Substitutions in a minibinder against a DUF1987 family protein

The target is a DUF1987 family protein, or possibly one domain of it, from a Sphingobacteriaceae bacterium. The site is a mostly helical surface where lysines lie among hydrophobic side chains.

Target sequence: MSSETIHIEAQEDTPMVKHEIEGNSNVITIAGVSMPENTLDFYIPLLQQIDQVCSGAKKNKLIFHLEYMNSMSNKQVLKLISSTFKNDPELKVIWKFSNGDELIKMKGEEMRSILDGVDFSIEEAITL

Starting 69-residue minibinder: SKFSEKAKKALRELIKYARENKLKDFVELDNSEEGQKQLEKVAKDAGIDEDELFYAAVMYNVDRLEKLV

Modelled complex:
């Protein structure tokens, strides 16, 4: 109840996380750089918060816009999506990549192939 | 049919570990060093890629996976 909103400021090695309500949907955006020194210290509480927010009656959308993601973070992001999908089979995932970032685009494509059945869109972000 | 017999055997070992440690969801498996080592051992013993095994498991909760293997 009292933790229905998630707000994490970006740090040098961890992404920002912002939770917004749009109509009858939770929209959670995870953006920036993910290479935490202690991966589980960042991601364990985040997964718990997302599970708590996304377990209700609202629809859920996860938006990723990562400029960098190390291999340990990759596993944790997959866990976040998998856990939310198990709570809400109508979950929408939007994976954004910056113009020309073929590596982040490819990571999204790999993620989508693993997450069979998830509504997973890969979109180029327009950045000036 | 979804899983090979090698994969089913490995997944049954992960389910056994999850039951012994009272895990309801495989997302918790790699939260501890012990769970990480168990995953590594089971994958190695079965000749299956560790990441592929883990990703297959986390798509299900423990109860549902048990019915598929």
């Amino acid at each position: 109840m009292s933790s229905e909103t998630i707000h994490i400021e970006a740090q040098e090695d961890t992404p920002m996380v912002k939770h917004e309500i749009e109509g009858n949907s939770n929209v959670i955006t995870i953006a920036g750089v993910s290479m935490p020194e202690n991966t589980l210290d960042f991601y364990i509480p985040l997964l718990q918060q997302i599970d708590q927010v996304c377990s209700g009656a609202k629809k859920n959308k996860l938006i990723f816009h990562l400029e960098y993601m190390n291999s340990m973070s990759n596993k944790q992001v997959l866990k976040l999506i998998s856990s939310t999908f198990k709570n809400d089979p109508e979950l929408k995932v939007i994976w954004k990549f910056s113009n020309g970032d073929e590596l982040i685009k490819m990571k999204g494509e790999e993620m989508r192939s693993i997450l069979d059945g998830v509504d997973f869109s890969i979109e180029e972000a327009i950045t000036l | 049919s979804k899983f090979s017999e090698k994969a089913k055997k490995a997944l049954r070992e992960l389910i056994k570990y999850a039951r012994e440690n009272k895990l309801k969801d495989f997302v918790e498996l790699d939260n501890s060093e012990e769970g990480q080592k168990q995953l590594e051992k089971v994958a190695k013993d079965a000749g299956i890629d560790e990441d592929e095994l883990f990703y297959a498991a986390v798509m299900y909760n423990v109860d549902r996976l048990e019915k598929l293997v």

All structures and binding effects here are predicted by computation, and none is measured in a laboratory.

In the starting model, binder helix 2 places V27 against target L47 and K79, D30 against target Q76 and K79, and N31 against target I44 and K79. From helix 4, F54 rests on target K75 and K79, Y55 covers target L78 and I114, and V58 makes a backbone hydrogen bond to target K86. In the binder's loops, D25 pairs with that same lysine and M59 lies against target F85 and L115.

Trial 1 changes D to N at position 25 and D to E at position 30, and computed binding drops sharply. These aspartates form salt bridges with target K86 and K79, respectively. Asparagine removes a charge and glutamate moves one outward, but the variant cannot be placed reliably, so either could be responsible.

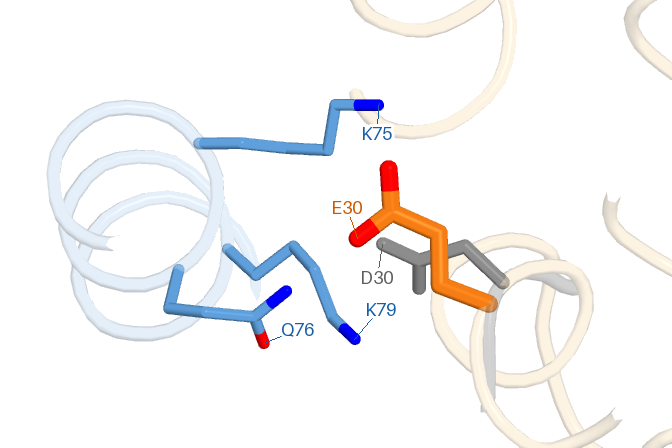
D to E at position 30, overlaid on the earlier pose, with the old side chain gray, the new orange, and target K75, Q76 and K79 blue. Each close-up shows one of several predicted models, with close polar atoms joined by dashes; only those that persist from model to model count as bonds in the text.

In trial 2, D to N at position 25 with N to Q at position 61 is predicted to diminish binding greatly. Binder loop residue N61 only grazes target K86, so losing the charge on D25 is the likelier cause, though no dependable structure confirms it.

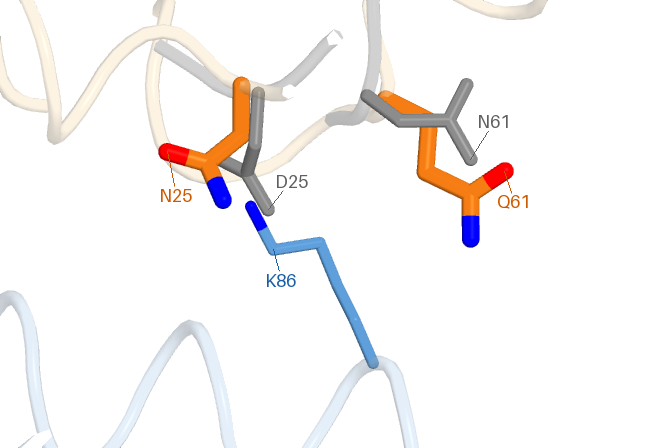
D to N at position 25 and N to Q at position 61, overlaid on the earlier pose beside target K86.

Trial 3 combines K to A at position 9 with Y to D at position 55 and is predicted to destabilize the complex severely. Position 9, in helix 1, makes no lasting target contact. D55 still meets target L78 and I114, but binder M59 loses target F85. A carboxylate is probably costly against such hydrophobic neighbors.

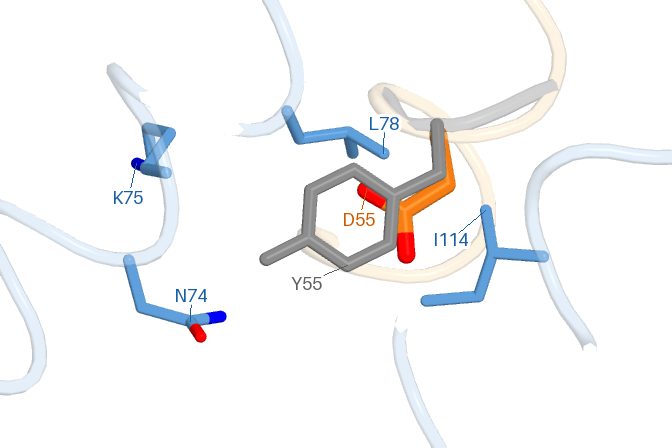
Y to D at position 55, with target L78 and I114.

With D to V at position 30 and Q to E at position 36, trial 4 sends computed binding far down. Valine cannot reproduce the D30 salt bridge to target K79, while glutamate puts a charge on helix 3 near target L40. The new contacts are uncertain.

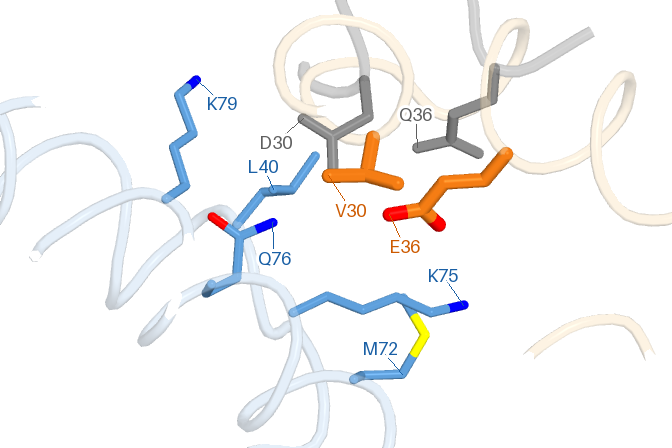
D to V at position 30 and Q to E at position 36, with target L40, Q76 and K79.

Trial 5, Y to M at position 55 and M to Y at position 59, is predicted to diminish binding markedly. The swap puts a flexible chain by target L78 and a rigid ring by target F85. Shape may be the problem, but no convincing pose emerges.

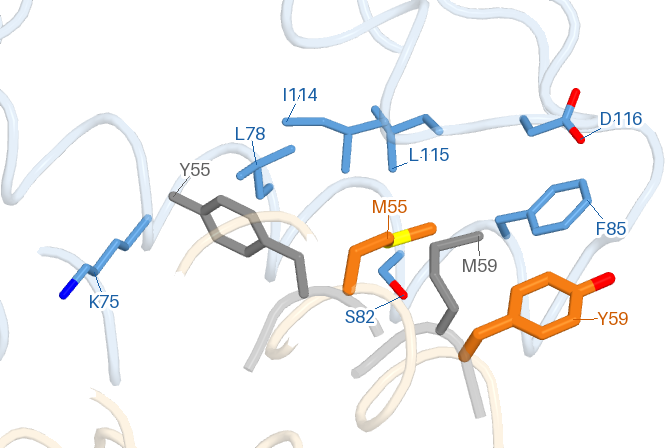
Y to M at position 55 and M to Y at position 59, with target L78, F85, I114 and L115.

Trial 6 makes V to I at position 27 and D to A at position 30, and computed binding falls steeply. Isoleucine adds bulk where valine meets target L47, and alanine removes the carboxylate facing target K79. With the placement unresolved, their effects cannot be separated.

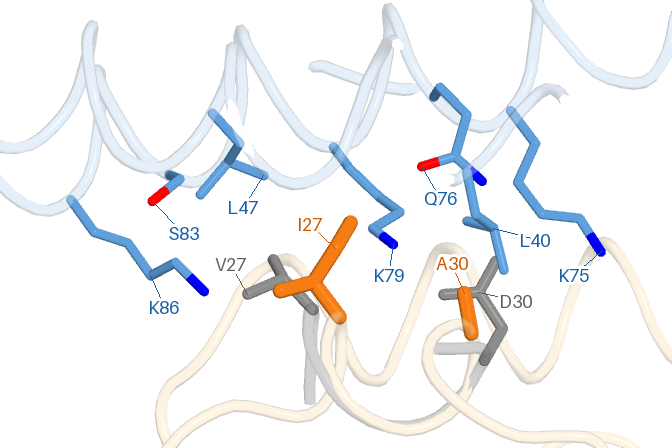
V to I at position 27 and D to A at position 30, overlaid on the earlier pose near target L47, Q76 and K79.

In trial 7, Q to A at position 36 and M to I at position 59 bring computed binding down. Position 36 loses its faint contact with target L40. I59 merely brushes target S82 and K86, suggesting that a shorter, branched chain cannot follow methionine to target F85 and L115.

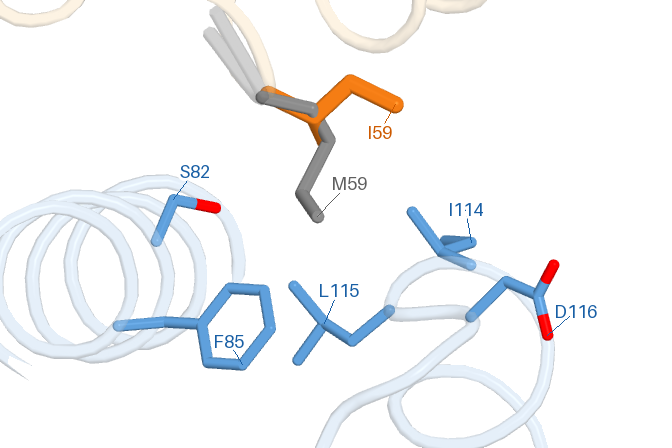
M to I at position 59, with target S82, F85 and L115.

Trial 8 pairs D to Y at position 30 with Y to T at position 60 and is predicted to destabilize the complex greatly. Binder loop residue Y60 hardly reaches target K86, so I suspect the ring replacing the D30 charge, although the variant's pose is unreliable.

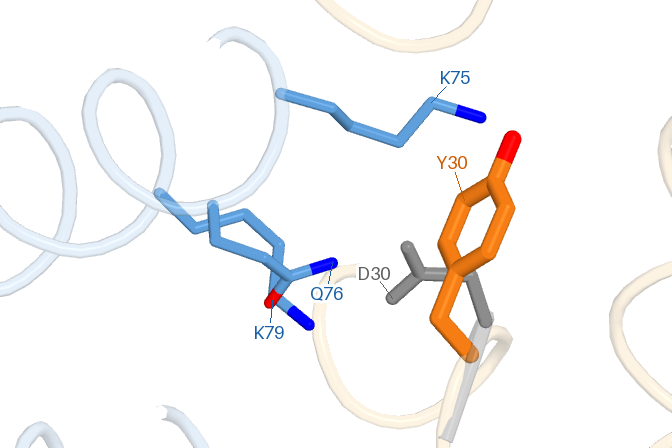
D to Y at position 30, overlaid on the earlier pose with target K75, Q76 and K79.

For trial 9, D to Q at position 25 and V to D at position 58, computed binding goes down heavily. Both original residues engage target K86. Glutamine cannot form a salt bridge, and aspartate may unsettle helix 4, but there is no clear pose to check.

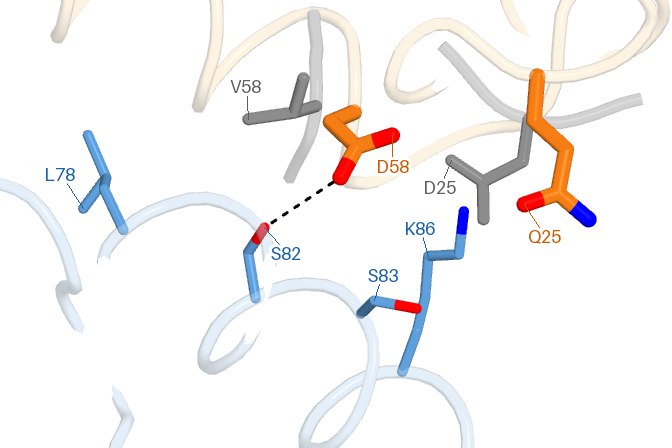
D to Q at position 25 and V to D at position 58, with target S82 and K86.

Trial 10 changes V to I at position 62 and L to V at position 65 and is predicted to boost binding. Neither helix 5 position holds a target contact before or after, so the effect is presumably indirect. Binder D30 gains packing and a salt bridge with target K75, and takes over from V27 in backbone hydrogen bonding to target K79. Both substitutions are carried forward in the best design so far.

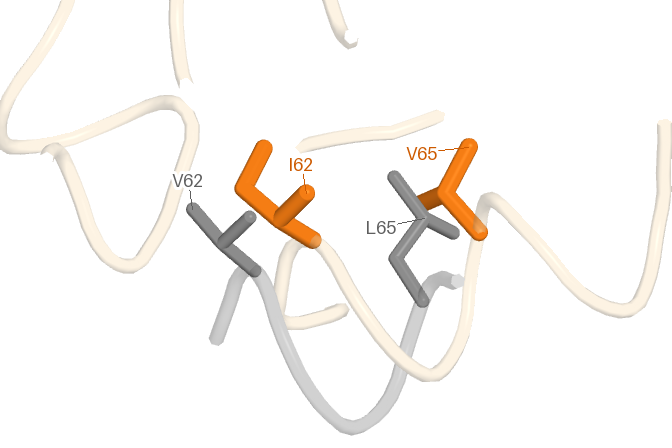
V to I at position 62 and L to V at position 65, with no target residue close enough to draw.

Trial 11, D to L at position 30 and E to D at position 50, is predicted to diminish binding sharply against that new baseline. L30 keeps only the backbone hydrogen bond to target K79, and position 50, in helix 4, loses its light touch on target K75. The binder shifts and its D51 pairs with that lysine, but V27 leaves target K79 and V58 loses its bonds to target S82 and K86.

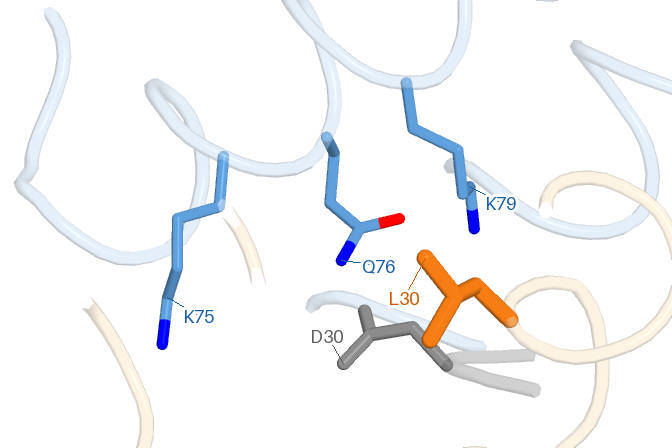
D to L at position 30, with target K75, Q76 and K79.

In trial 12, D to E at position 25 accompanies D to L at position 30, and computed binding plunges. E25 preserves the salt bridge to target K86, while L30 lies against target K75, Q76 and K79 without pairing any charge. Binder N31 and F54 also lose some packing. New contacts from binder Q36 and L39 apparently cannot compensate.

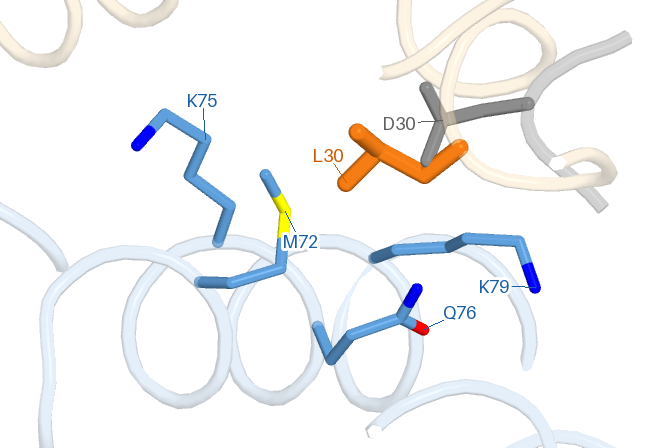
D to L at position 30, with target M72, K75, Q76 and K79.

Trial 13 makes V to A at position 27 and M to Y at position 59, which is predicted to destabilize the complex strongly. Alanine offers target K79 less surface, and tyrosine may fit poorly among target S82, F85 and L115. Both ideas lack a trustworthy model.

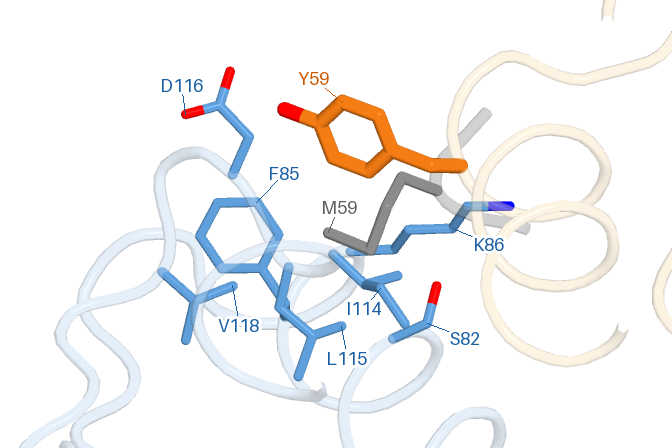
M to Y at position 59, with target S82, F85 and L115.

With N to D at position 31 and M to R at position 59, computed binding in trial 14 falls a long way. The geometry is uncertain, but both substitutions bring charge to positions that touch hydrophobic residues: target I44 for the first, target F85 and L115 for the second.

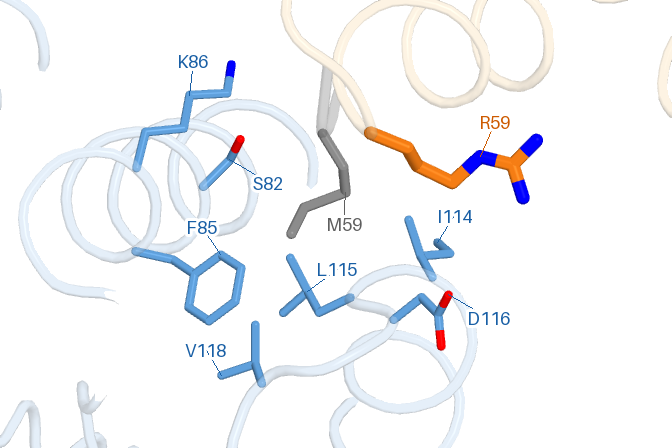
M to R at position 59, overlaid on the earlier pose with target F85 and L115.

Trial 15, D to Q at position 25 and V to T at position 58, is predicted to diminish binding severely. No settled pose results. Threonine roughly keeps valine's shape, which points toward the lost charge opposite target K86, though added polarity could also matter.

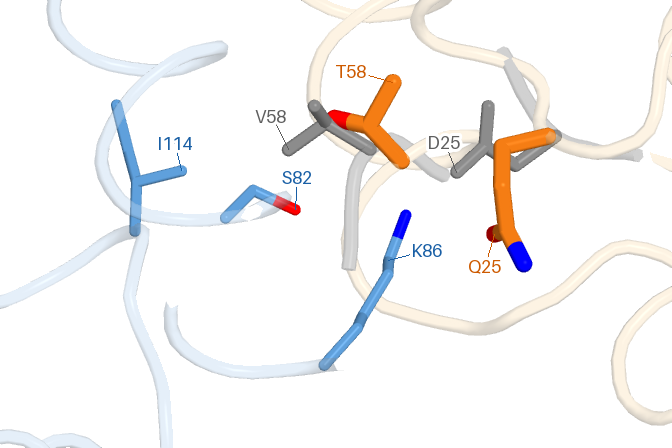
D to Q at position 25 and V to T at position 58, overlaid on the earlier pose with target S82 and K86.

Trial 16 introduces V to D at position 27 and M to F at position 59, and computed binding drops steeply. Aspartate replaces a nonpolar contact with target K79, and phenylalanine lacks methionine's flexibility beside target F85. The model is too uncertain to distinguish these explanations.

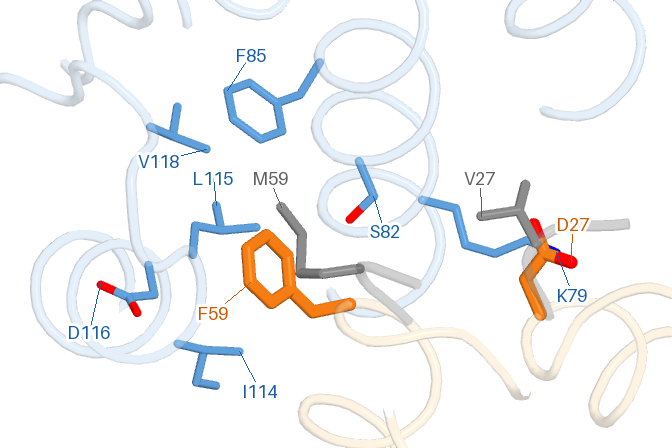
V to D at position 27 and M to F at position 59, with target K79, F85 and L115.

Trial 17 combines S to Q at position 1 with Y to N at position 55, and computed binding goes up. Position 1 has no persistent target contact, while N55 keeps target I114 and gives up target L78, so these contacts do not explain the gain. Set beside trial 3, this suggests that charge at position 55 matters more than losing the ring. Both substitutions are kept.

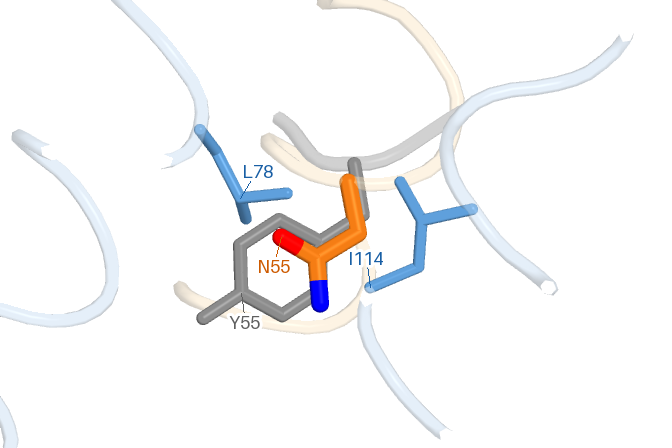
Y to N at position 55, with target L78 and I114.

The best design overall comes from trial 17, carries Q1, N55, I62 and V65, and is predicted to bind far better than the start: QKFSEKAKKALRELIKYARENKLKDFVELDNSEEGQKQLEKVAKDAGIDEDELFNAAVMYNIDRVEKLV

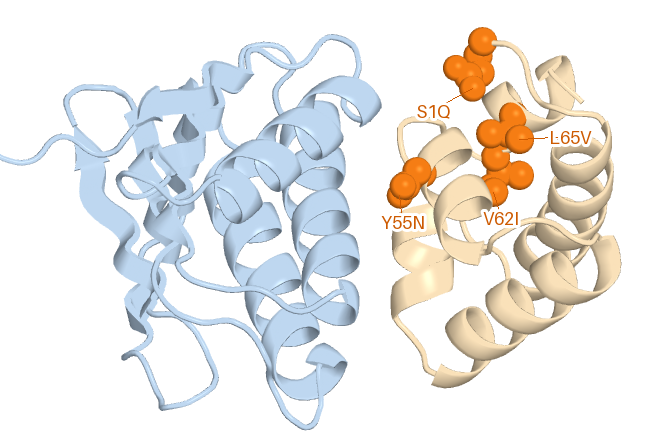
The final complex, with the target pale blue, the binder pale orange and side chains that differ from the start as orange spheres.

The predictions favor a binder that answers the target's lysines with carboxylates: D30 for target K75 and K79, D25 for target K86 and, in the final model, E50 for target K75. Around these, binder V27 and F54 supply nonpolar packing against lysine, N31 and Q36 meet target I44 and L40, and V58 makes backbone hydrogen bonds to target S82 and K86. The hydrophobic patch appears to prefer flexible methionine at binder position 59 and accepts neutral asparagine at 55.

Because substitutions always come in pairs, individual preferences remain inferences. Still, the predictions argue against replacing D30, neutralizing D25, putting aspartate at 55, or giving position 59 a branched, aromatic or positively charged side chain.